The target is a glutaredoxin family protein from Nevskia sp.

Target sequence: MADTSALTLLSREGCGLCEEFHEAFAAACPDLLPRLTVADVDSRAGWAGRWGKVIPVLIDDHGTLLCETFFDEHRLRAALADGAGR

Starting nanobody, numbered sequentially like the target: QVQLQESGGGLVEAGGSLRLSCLGSGLGVSFILVGWFRQAPGKEREFVASISRSGSTINYADSVKGRFTISRDNAKNTVYLQMSSLKPEDTAVYYCAGYRLFRNLVWGQGTQVTVSS

Co-folded model of the target and the binder:
């Protein structure tokens, strides 16, 4: 209840798809921007191994994939709405 | 580091109007989106309105549509929130937030708006 789950966009410098994803997120979901952190996928070995070849990837606090490759607002909001059921 | 500063808050009677301002260096250039959020005592911070750098994309929370108008003056590095038909339920600390690509959100310190019945 006090914990608004963090959203992490896994990215890498120079990733054009990551820039497009990030811009689309900001345009469609300004209400979620306070929850968003952008991180280098290579900053953690666990992320690099799982996600390093498939960025951009948006994950929650538990490492659950929320959205990937191209931003999809409907998929993201549906996943967040179902979060309590998981 | 970029700083944002809100102003324009105060005490106003229900049905009244206030205009909030958000000033920050680089607002017209470096932030691709600027938004207003508010937090009432004991409640979570909630989205109010946002405007893109160009002004072409504007969003409002349903609770304020038709009463609040967001606008920007890039020459003055300022974003405005014109609040009209204010209700006691609008009482909150209002925060300006600026969003830059691949950066964390930048927050202002907040300005209190109090609407008396």
């Amino acid at each position: 209840m006090a914990d608004t789950s963090a959203l992490t966009l896994l990215s890498r410098e120079g990733c054009g798809l990551c820039e497009e994803f990030h811009e689309a997120f900001a345009a469609a979901c300004p209400d979620l921007l306070p929850r968003l952190t952008v991180a280098d996928v290579d900053s953690r070995a666990g992320w690099a191994g799982r996600w390093g070849k498939v960025i951009p990837v948006l994950i929650d606090d538990h490492g659950t994939l929320l959205c990937e490759t191209f931003f999809d607002e409907h998929r993201l909001r549906a996943a967040l709405a179902d979060g309590a059921g998981r | 580091q970029v700083q944002l500063q809100e102003s324009g808050g105060g005490l106003v009677e229900a049905g009244g109007s206030l205009r909030l301002s958000c000033l920050g260096s680089g607002l017209g250039v470096s932030f691709i989106l600027v938004g207003w959020f508010r937090q009432a005592p004991g409640k979570e911070r909630e989205f109010v309105a946002s405007i893109s750098r160009s002004g072409s994309t504007i969003n409002y929370a349903d609770s304020v549509k038709g009463r609040f108008t967001i606008s920007r003056d890039n020459a003055k590095n300022t974003v405005y929130l014109q609040m009209s038909s204010l209700k006691p339920e609008d009482t909150a600390v209002y925060y300006c937030a600026g969003y830059r690509l691949f950066r964390n959100l930048v927050w202002g310190q907040g300005t209190q708006v109090t609407v008396s019945s």

All structures and outcomes here are computed predictions, and none has been tested by experiment.

## Step 1: Phe102 to Trp

The binder's Phe102, in CDR3, becomes Trp. The starting design, our first template, cannot be placed reliably on the target, so Phe102 has no known partners. The variant is predicted to bind about as tightly as the template. The larger ring leaves the placement uncertain, and the template stands.

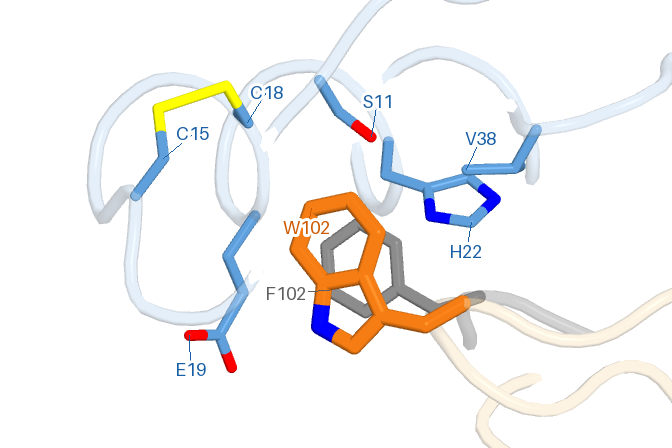
Phe102 to Trp near the target's Cys18, Glu19, His22 and Val38, with the old side chain gray, the new one orange and target residues blue. Here and below, any dashes link polar atoms that lie close in one sampled model; the text goes by what most predictions agree on, which may be fewer bonds.

## Step 2: Positions 100, 102 and 105

CDR3 takes Arg100 to His, Phe102 to Pro and Leu105 to Ile, all at sites without defined contacts. With these applied, the modelled interaction weakens. Proline restricts the backbone and might distort the loop, but the variant has no dependable pose and the mutations cannot be separated.

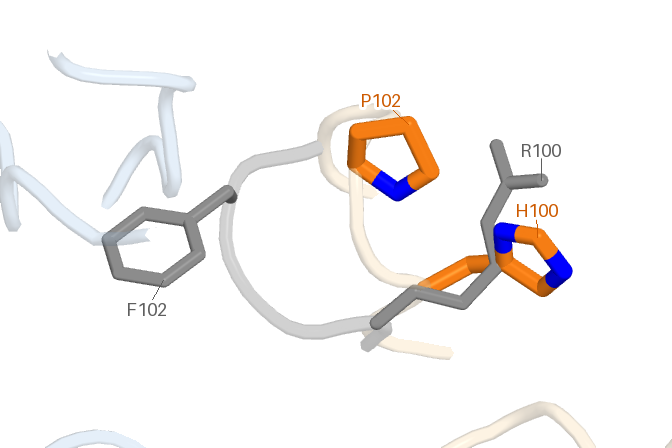
Phe102 to Pro and Arg100 to His, with the old binder laid onto the new pose and no target residue close enough to draw.

## Step 3: Positions 101, 102 and 104

Leu101 to Val and Asn104 to Tyr accompany Phe102 to Trp in the same unplaced loop. Predicted affinity goes down, and the pose stays unresolved. Since Trp102 alone was neutral, suspicion falls on the other two mutations or on the combination.

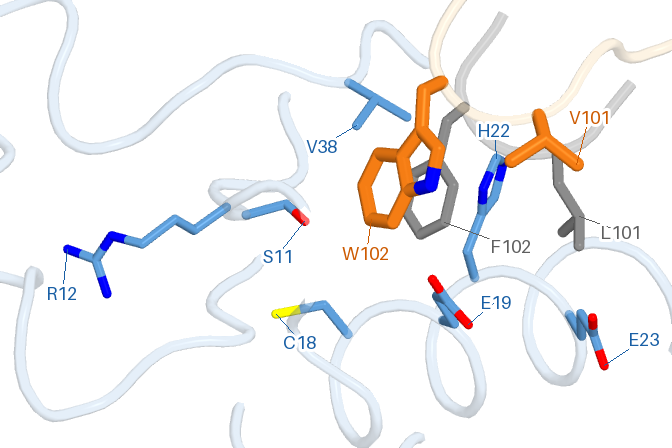
Phe102 to Trp and Leu101 to Val, with the target's Cys18, Glu19, His22 and Glu23.

## Step 4: Leu105 to Asp

The binder's Leu105, in CDR3 and with no assigned partner, becomes Asp. The model suggests that this hinders recognition of the target. There are no trustworthy contacts to inspect, but replacing a hydrocarbon with a carboxylate would be costly if the position needs to be buried.

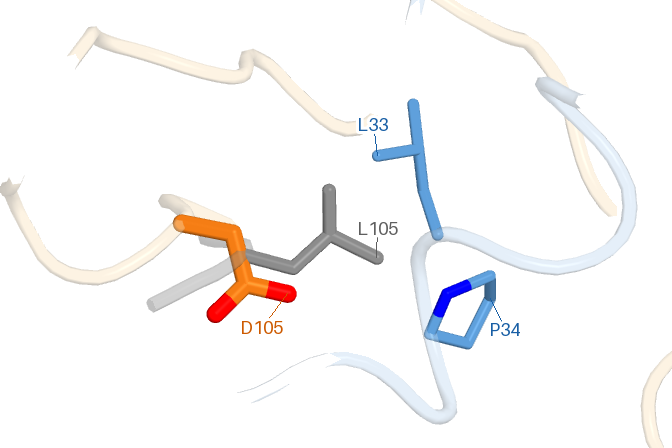
Leu105 to Asp beside the target's Leu33 and Pro34.

## Step 5: Ser50 to Thr

In CDR2, Ser50 to Thr keeps a hydroxyl and adds a methyl where no contact is established. This makes for an essentially unchanged binder in the prediction. So modest a change apparently does little to settle the docking, and it is not kept.

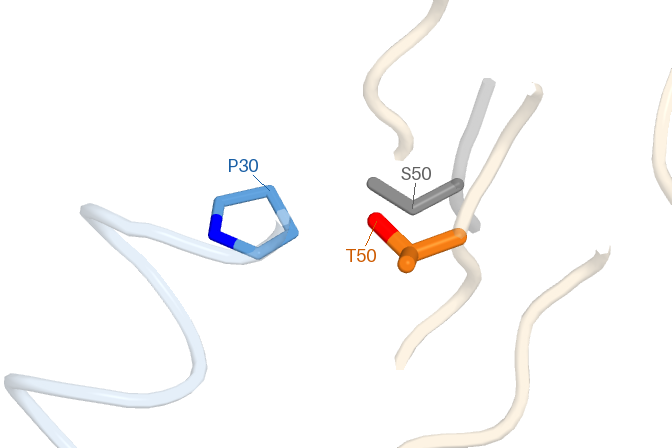
Ser50 to Thr near the target's Pro30.

## Step 6: Positions 50, 57 and 99

Ser50 to Glu and Thr57 to Val in CDR2 come with Tyr99 to Ser in CDR3, none with known partners. The upshot is about the same predicted binding, again without a credible pose. The effects could each be small or could cancel, and the template stays.

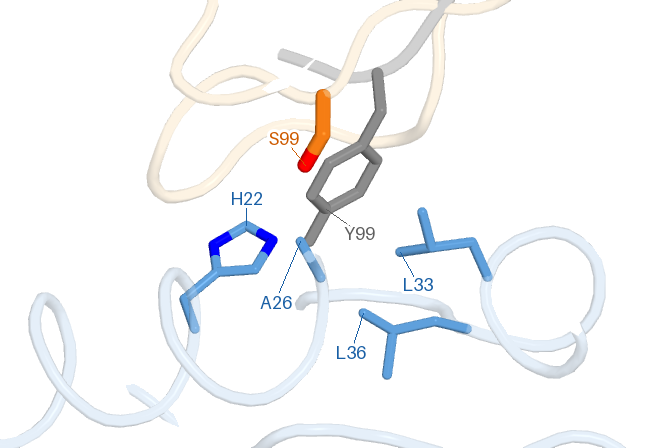
Tyr99 to Ser, with the target's His22, Ala26, Leu33 and Leu36.

## Step 7: Phe102 to Ile

Phe102 to Ile swaps the unplaced aromatic ring for a branched aliphatic chain. This variant is predicted to bind less tightly than the template. No contacts explain it, but with Trp tolerated, the branching next to the backbone or the smaller size may be responsible.

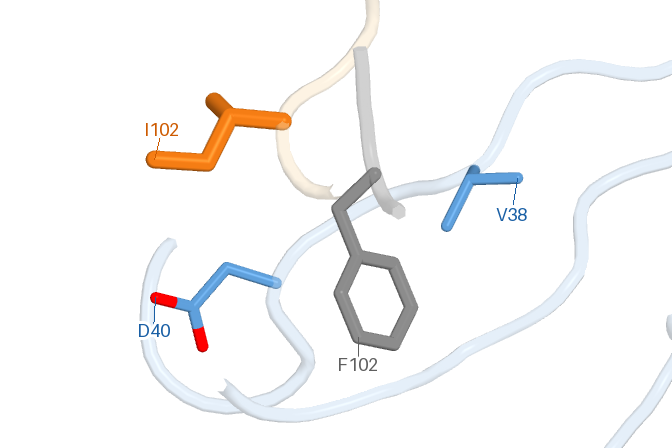
Phe102 to Ile near the target's Val38 and Asp40, with the old binder laid onto the new pose.

## Step 8: Leu105 to Phe

Leu105 to Phe enlarges a hydrophobic side chain whose neighbors are undetermined. The interaction is expected to persist much as it was, so the template is unchanged. The pose remains doubtful, but the contrast with Asp suggests that nonpolar character matters more here than exact shape.

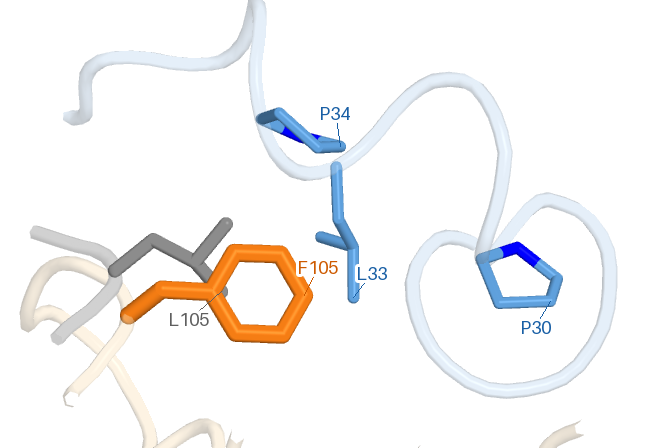
Leu105 to Phe, with the target's Pro30, Leu33 and Pro34.

## Step 9: Positions 33, 101 and 105

The binder's Leu33 to Ile in CDR1 joins Leu101 to Met and Leu105 to Glu, with no contacts assigned to any of them. Predicted affinity falls, and the docking is still uncertain. Glu105 is a plausible cause, given the result with Asp, but it is not isolated.

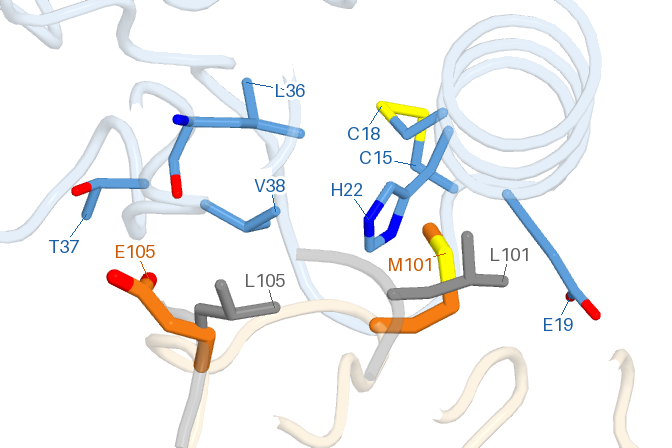
Leu101 to Met and Leu105 to Glu near the target's Glu19, His22 and Leu36, with the old binder laid onto the new pose.

## Step 10: Phe102 to Val

Phe102 to Val shrinks the side chain, still without a known partner. The model suggests poorer recognition of the target and offers no reliable pose. Val and Ile both branch at the beta carbon, so their shared result may reflect a shape this part of the loop accommodates badly.

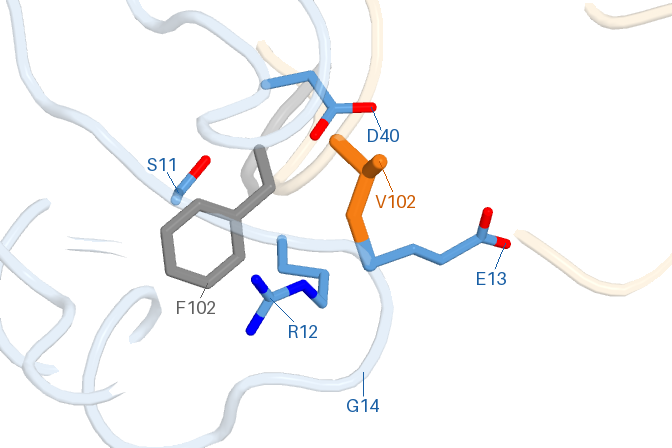
Phe102 to Val near the target's Ser11, Arg12 and Asp40, with the old binder laid onto the new pose.

## Step 11: Leu101 to Pro

Leu101 to Pro constrains the CDR3 backbone at a site with no settled contacts. Against the target, this makes for a comparable predicted binder, and it is not adopted. Both poses are uncertain, so the tie says little about what Leu101 could contribute in a well-seated loop.

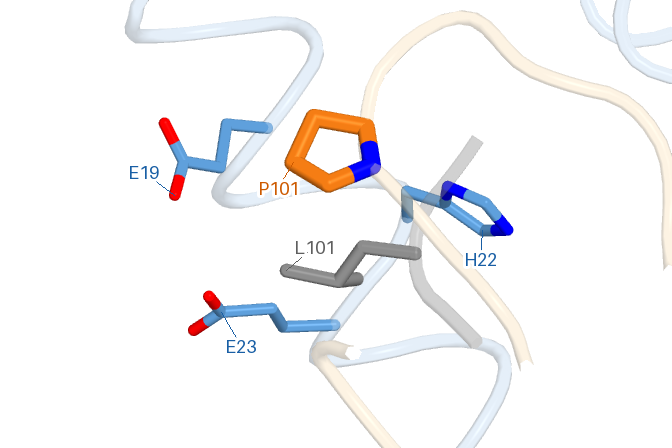
Leu101 to Pro, with the target's Glu19, His22 and Glu23.

## Step 12: Positions 50, 99 and 104

Ser50 to Asn, Tyr99 to Lys and Asn104 to Pro alter residues whose partners are unknown. The result is weaker predicted binding, with no firm placement. A new charge at 99 or the lost backbone NH at 104 could matter, but nothing distinguishes them. The starting design remains the template.

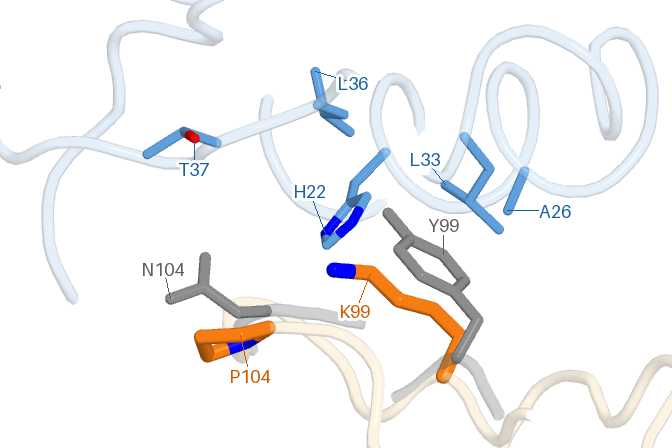
Tyr99 to Lys and Asn104 to Pro, with the target's His22, Leu33, Leu36 and Thr37.

## Step 13: Tyr99 to Leu

Tyr99 to Leu replaces a phenol of undetermined surroundings with a compact hydrophobic side chain. The variant is predicted to bind far more tightly and becomes the template.

A defined pose now appears, with Leu99 against the target's His22 and Leu33, both in helices. Leucine probably fits between the imidazole ring and the aliphatic side chain without the bulk of tyrosine or a hydroxyl to bury. Ser and Lys brought no such gain, which fits this reading, although both came with other mutations.

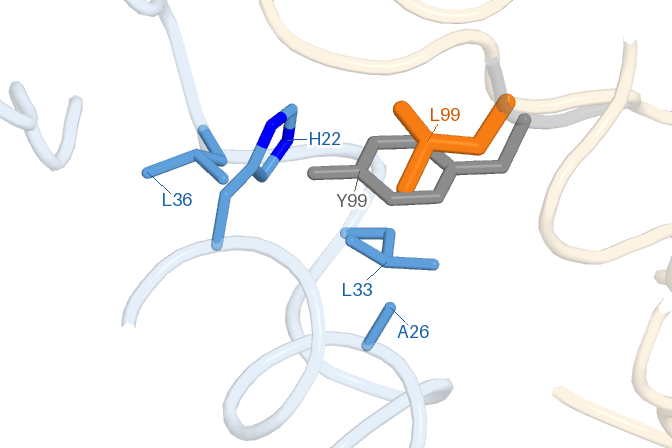
Tyr99 to Leu, with the target's His22, Ala26, Leu33 and Leu36.

## Step 14: Phe102 to Val

Phe102 to Val is now made on the Leu99 template. Here the ring lies against the target's Cys18, Glu19 and Val38, and the residue has a backbone hydrogen bond to the target's His22. With the mutation applied, the modelled interaction weakens sharply.

Val102 keeps the hydrogen bond and still meets Cys18 and Glu19, but no longer reaches Val38. The binder's Ser50 and Asn59 also lose touch with the target's Pro30, and its Leu101 with His22. A short, beta-branched residue seems to unsettle the wider interface, so Phe stays.

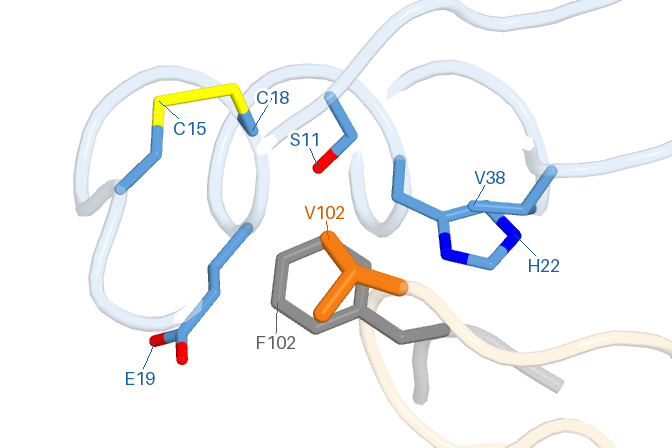
Phe102 to Val, with the target's Cys18, Glu19, His22 and Val38.

## Step 15: Positions 32, 57 and 102

The mutations are Ile32 to Trp in CDR1, Thr57 to Val and Phe102 to Leu. Ile32 touches the target's Glu23, Thr57 its Ala27, and Phe102 its Cys18, Glu19, His22 and Val38. Predicted affinity rises, and all three pass into the template.

Trp32 spans Glu23 and Ala26, plausibly covering more of the helix, while Val57 offers Ala27 a wholly nonpolar partner. Leu102 retains Cys18, Glu19 and the backbone hydrogen bond to His22. It gives up Val38, so that loss alone probably does not explain valine's penalty at 102. The binder's Ser50, Leu99 and Leu105 also ease away from the target's Pro30, Leu33 and Pro34, respectively. No single mutation can be credited with the net gain.

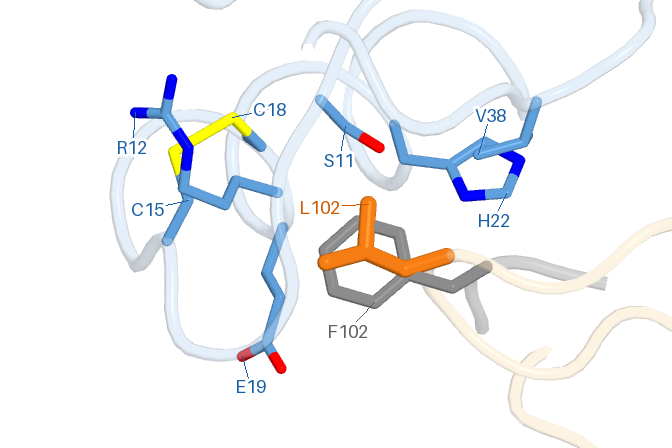
Phe102 to Leu, with the target's Cys18, Glu19, His22 and Val38.

## Step 16: Leu105 to Pro

The binder's Leu105, which rests on the target's Leu33, becomes Pro. The model suggests that this impairs recognition, and the template holds.

Pro105 only grazes the target's Leu36. The binder's framework Phe37 and its Leu99 pick up the target's Leu33, but Leu99 leaves His22 and Val57 leaves Ala27. Proline probably lacks the reach of Leu or Phe, and the rearrangement appears not to compensate.

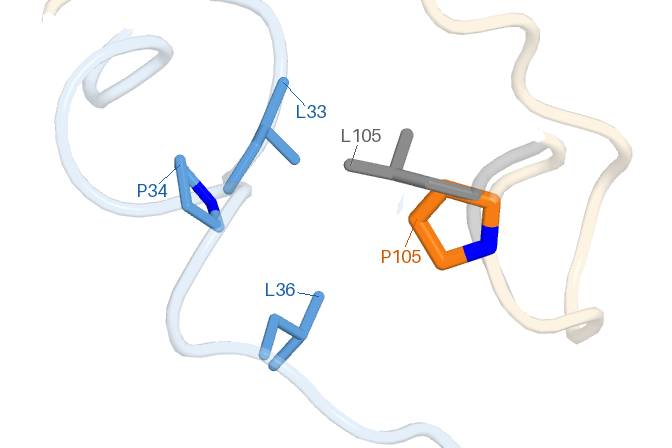
Leu105 to Pro, with the target's Leu33, Pro34 and Leu36.

## Step 17: Positions 33, 57 and 105

The binder takes Leu33 to Val, Val57 to Thr and Leu105 to Pro. The old residues contact the target's Ala26, Ala27 and Leu33, respectively. Together these make for a much worse predicted binder.

Neither Val33 nor Thr57 holds a stable contact, and Pro105 again just brushes the target's Leu36. The binder's Phe37 and Leu99 gain the target's Leu33, but framework Phe47 loses Asp31, and Asn59 loses both Pro30 and its hydrogen bond to the Ala27 backbone. The drop exceeds that of Pro105 alone, suggesting that one or both of the other mutations loosen the hold on the helix.

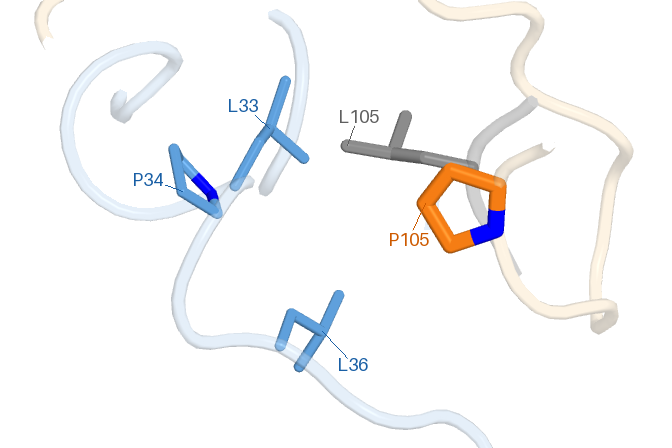
Leu105 to Pro in this combination, with the target's Leu33, Pro34 and Leu36.

## Step 18: Positions 33, 102 and 105

The binder's Leu33 to Val and Leu105 to Pro now come with Leu102 to Phe. In the template, the first two sit against the target's Ala26 and Leu33, while Leu102 engages Cys18, Glu19 and His22. What emerges is far weaker predicted binding.

The variant can no longer be docked with confidence. Phe102 was compatible with a defined pose earlier, so the pair shared with the previous step, Val33 and Pro105, is the likelier cause, though Phe may contribute.

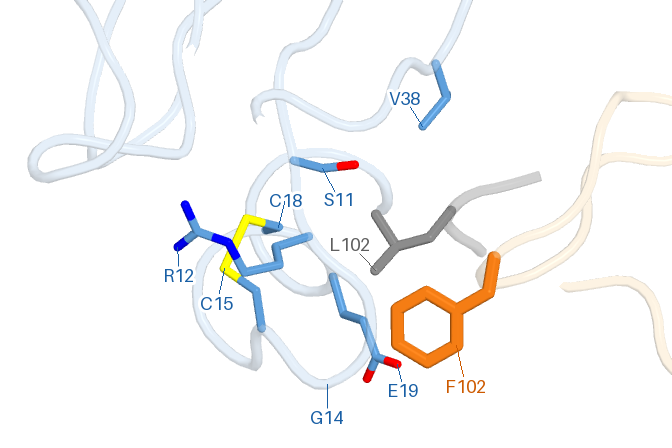
Leu102 to Phe near the target's Cys18, Glu19 and Val38, with the variant laid onto the earlier design's pose.

## Step 19: Positions 50, 104 and 105

The mutations are Ser50 to Ile, Asn104 to Ser and Leu105 to Ala. Ser50 skims the target's Pro30, and Leu105 meets its Leu33. Asn104 lies against the target's Thr37 and hydrogen-bonds to the Val38 backbone, in a strand. This variant is predicted to bind far less tightly than the template.

Ser104 preserves the hydrogen bond but loses Thr37, Ala105 has no lasting contact, and Ile50 only glances off Ala26. The binder's Trp32 gains the target's His22, and its Phe37 and Leu99 gain Leu33, while its Phe47, Val57 and Asn59 lose Asp31, Ala27 and Pro30, respectively. The trimmed CDR3 side chains or the added bulk at 50 could each shift the binder.

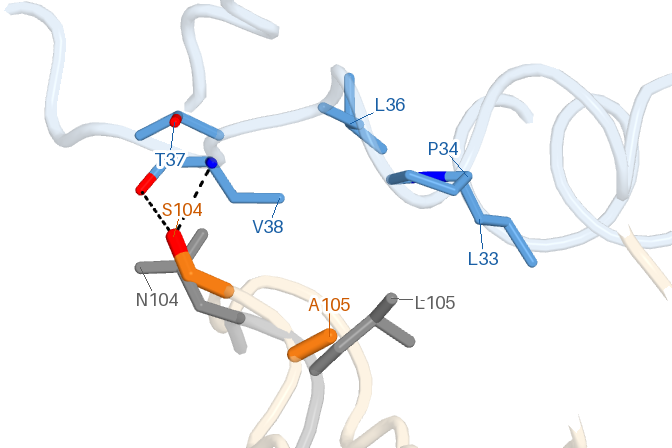
Asn104 to Ser and Leu105 to Ala, with the target's Leu33, Leu36, Thr37 and Val38.

## What the predictions favor

The best design overall comes from step 15 and carries Ile32 to Trp, Thr57 to Val, Tyr99 to Leu and Phe102 to Leu. It is predicted to bind far better than the starting design, with moderate confidence in the interface.

Final sequence: QVQLQESGGGLVEAGGSLRLSCLGSGLGVSFWLVGWFRQAPGKEREFVASISRSGSVINYADSVKGRFTISRDNAKNTVYLQMSSLKPEDTAVYYCAGLRLLRNLVWGQGTQVTVSS

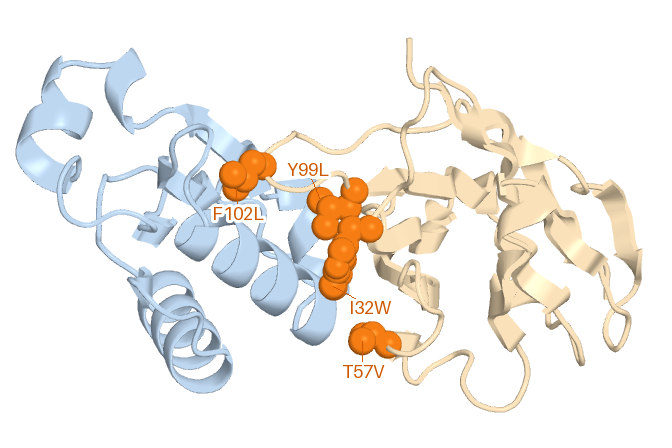
The final complex, with the target pale blue, the binder pale orange and side chains that differ from the start as orange spheres.

The predictions favor mostly nonpolar coverage of the target's helical surface from Cys18 to Pro34. The clearest preference is for Leu at binder position 99, against the target's His22. Nearby, the binder's Leu101 covers Glu19, His22 and Glu23, and Leu102 meets Cys18 and Glu19, with a backbone hydrogen bond to His22. Position 105 appears to need a sizeable hydrophobic side chain for the target's Leu33.

The binder's Trp32, Leu33 and Val57 cover the target's Glu23, Ala26 and Ala27, though none was varied alone. Its framework contributes too, with Phe47 on the target's Pro30 and Asp31, and Phe37 and Trp107 on Pro34. The binder's Asn59 and Asn104 add polar anchors to the backbone of the target's Ala27 and Val38, respectively.

The predictions disfavor Tyr at 99, beta-branched residues at 102, and Asp or Pro at 105. Shortening the binder's Leu33, Asn104 or Leu105 to Val, Ser or Ala, respectively, also looks risky, although that evidence comes only from combined mutations.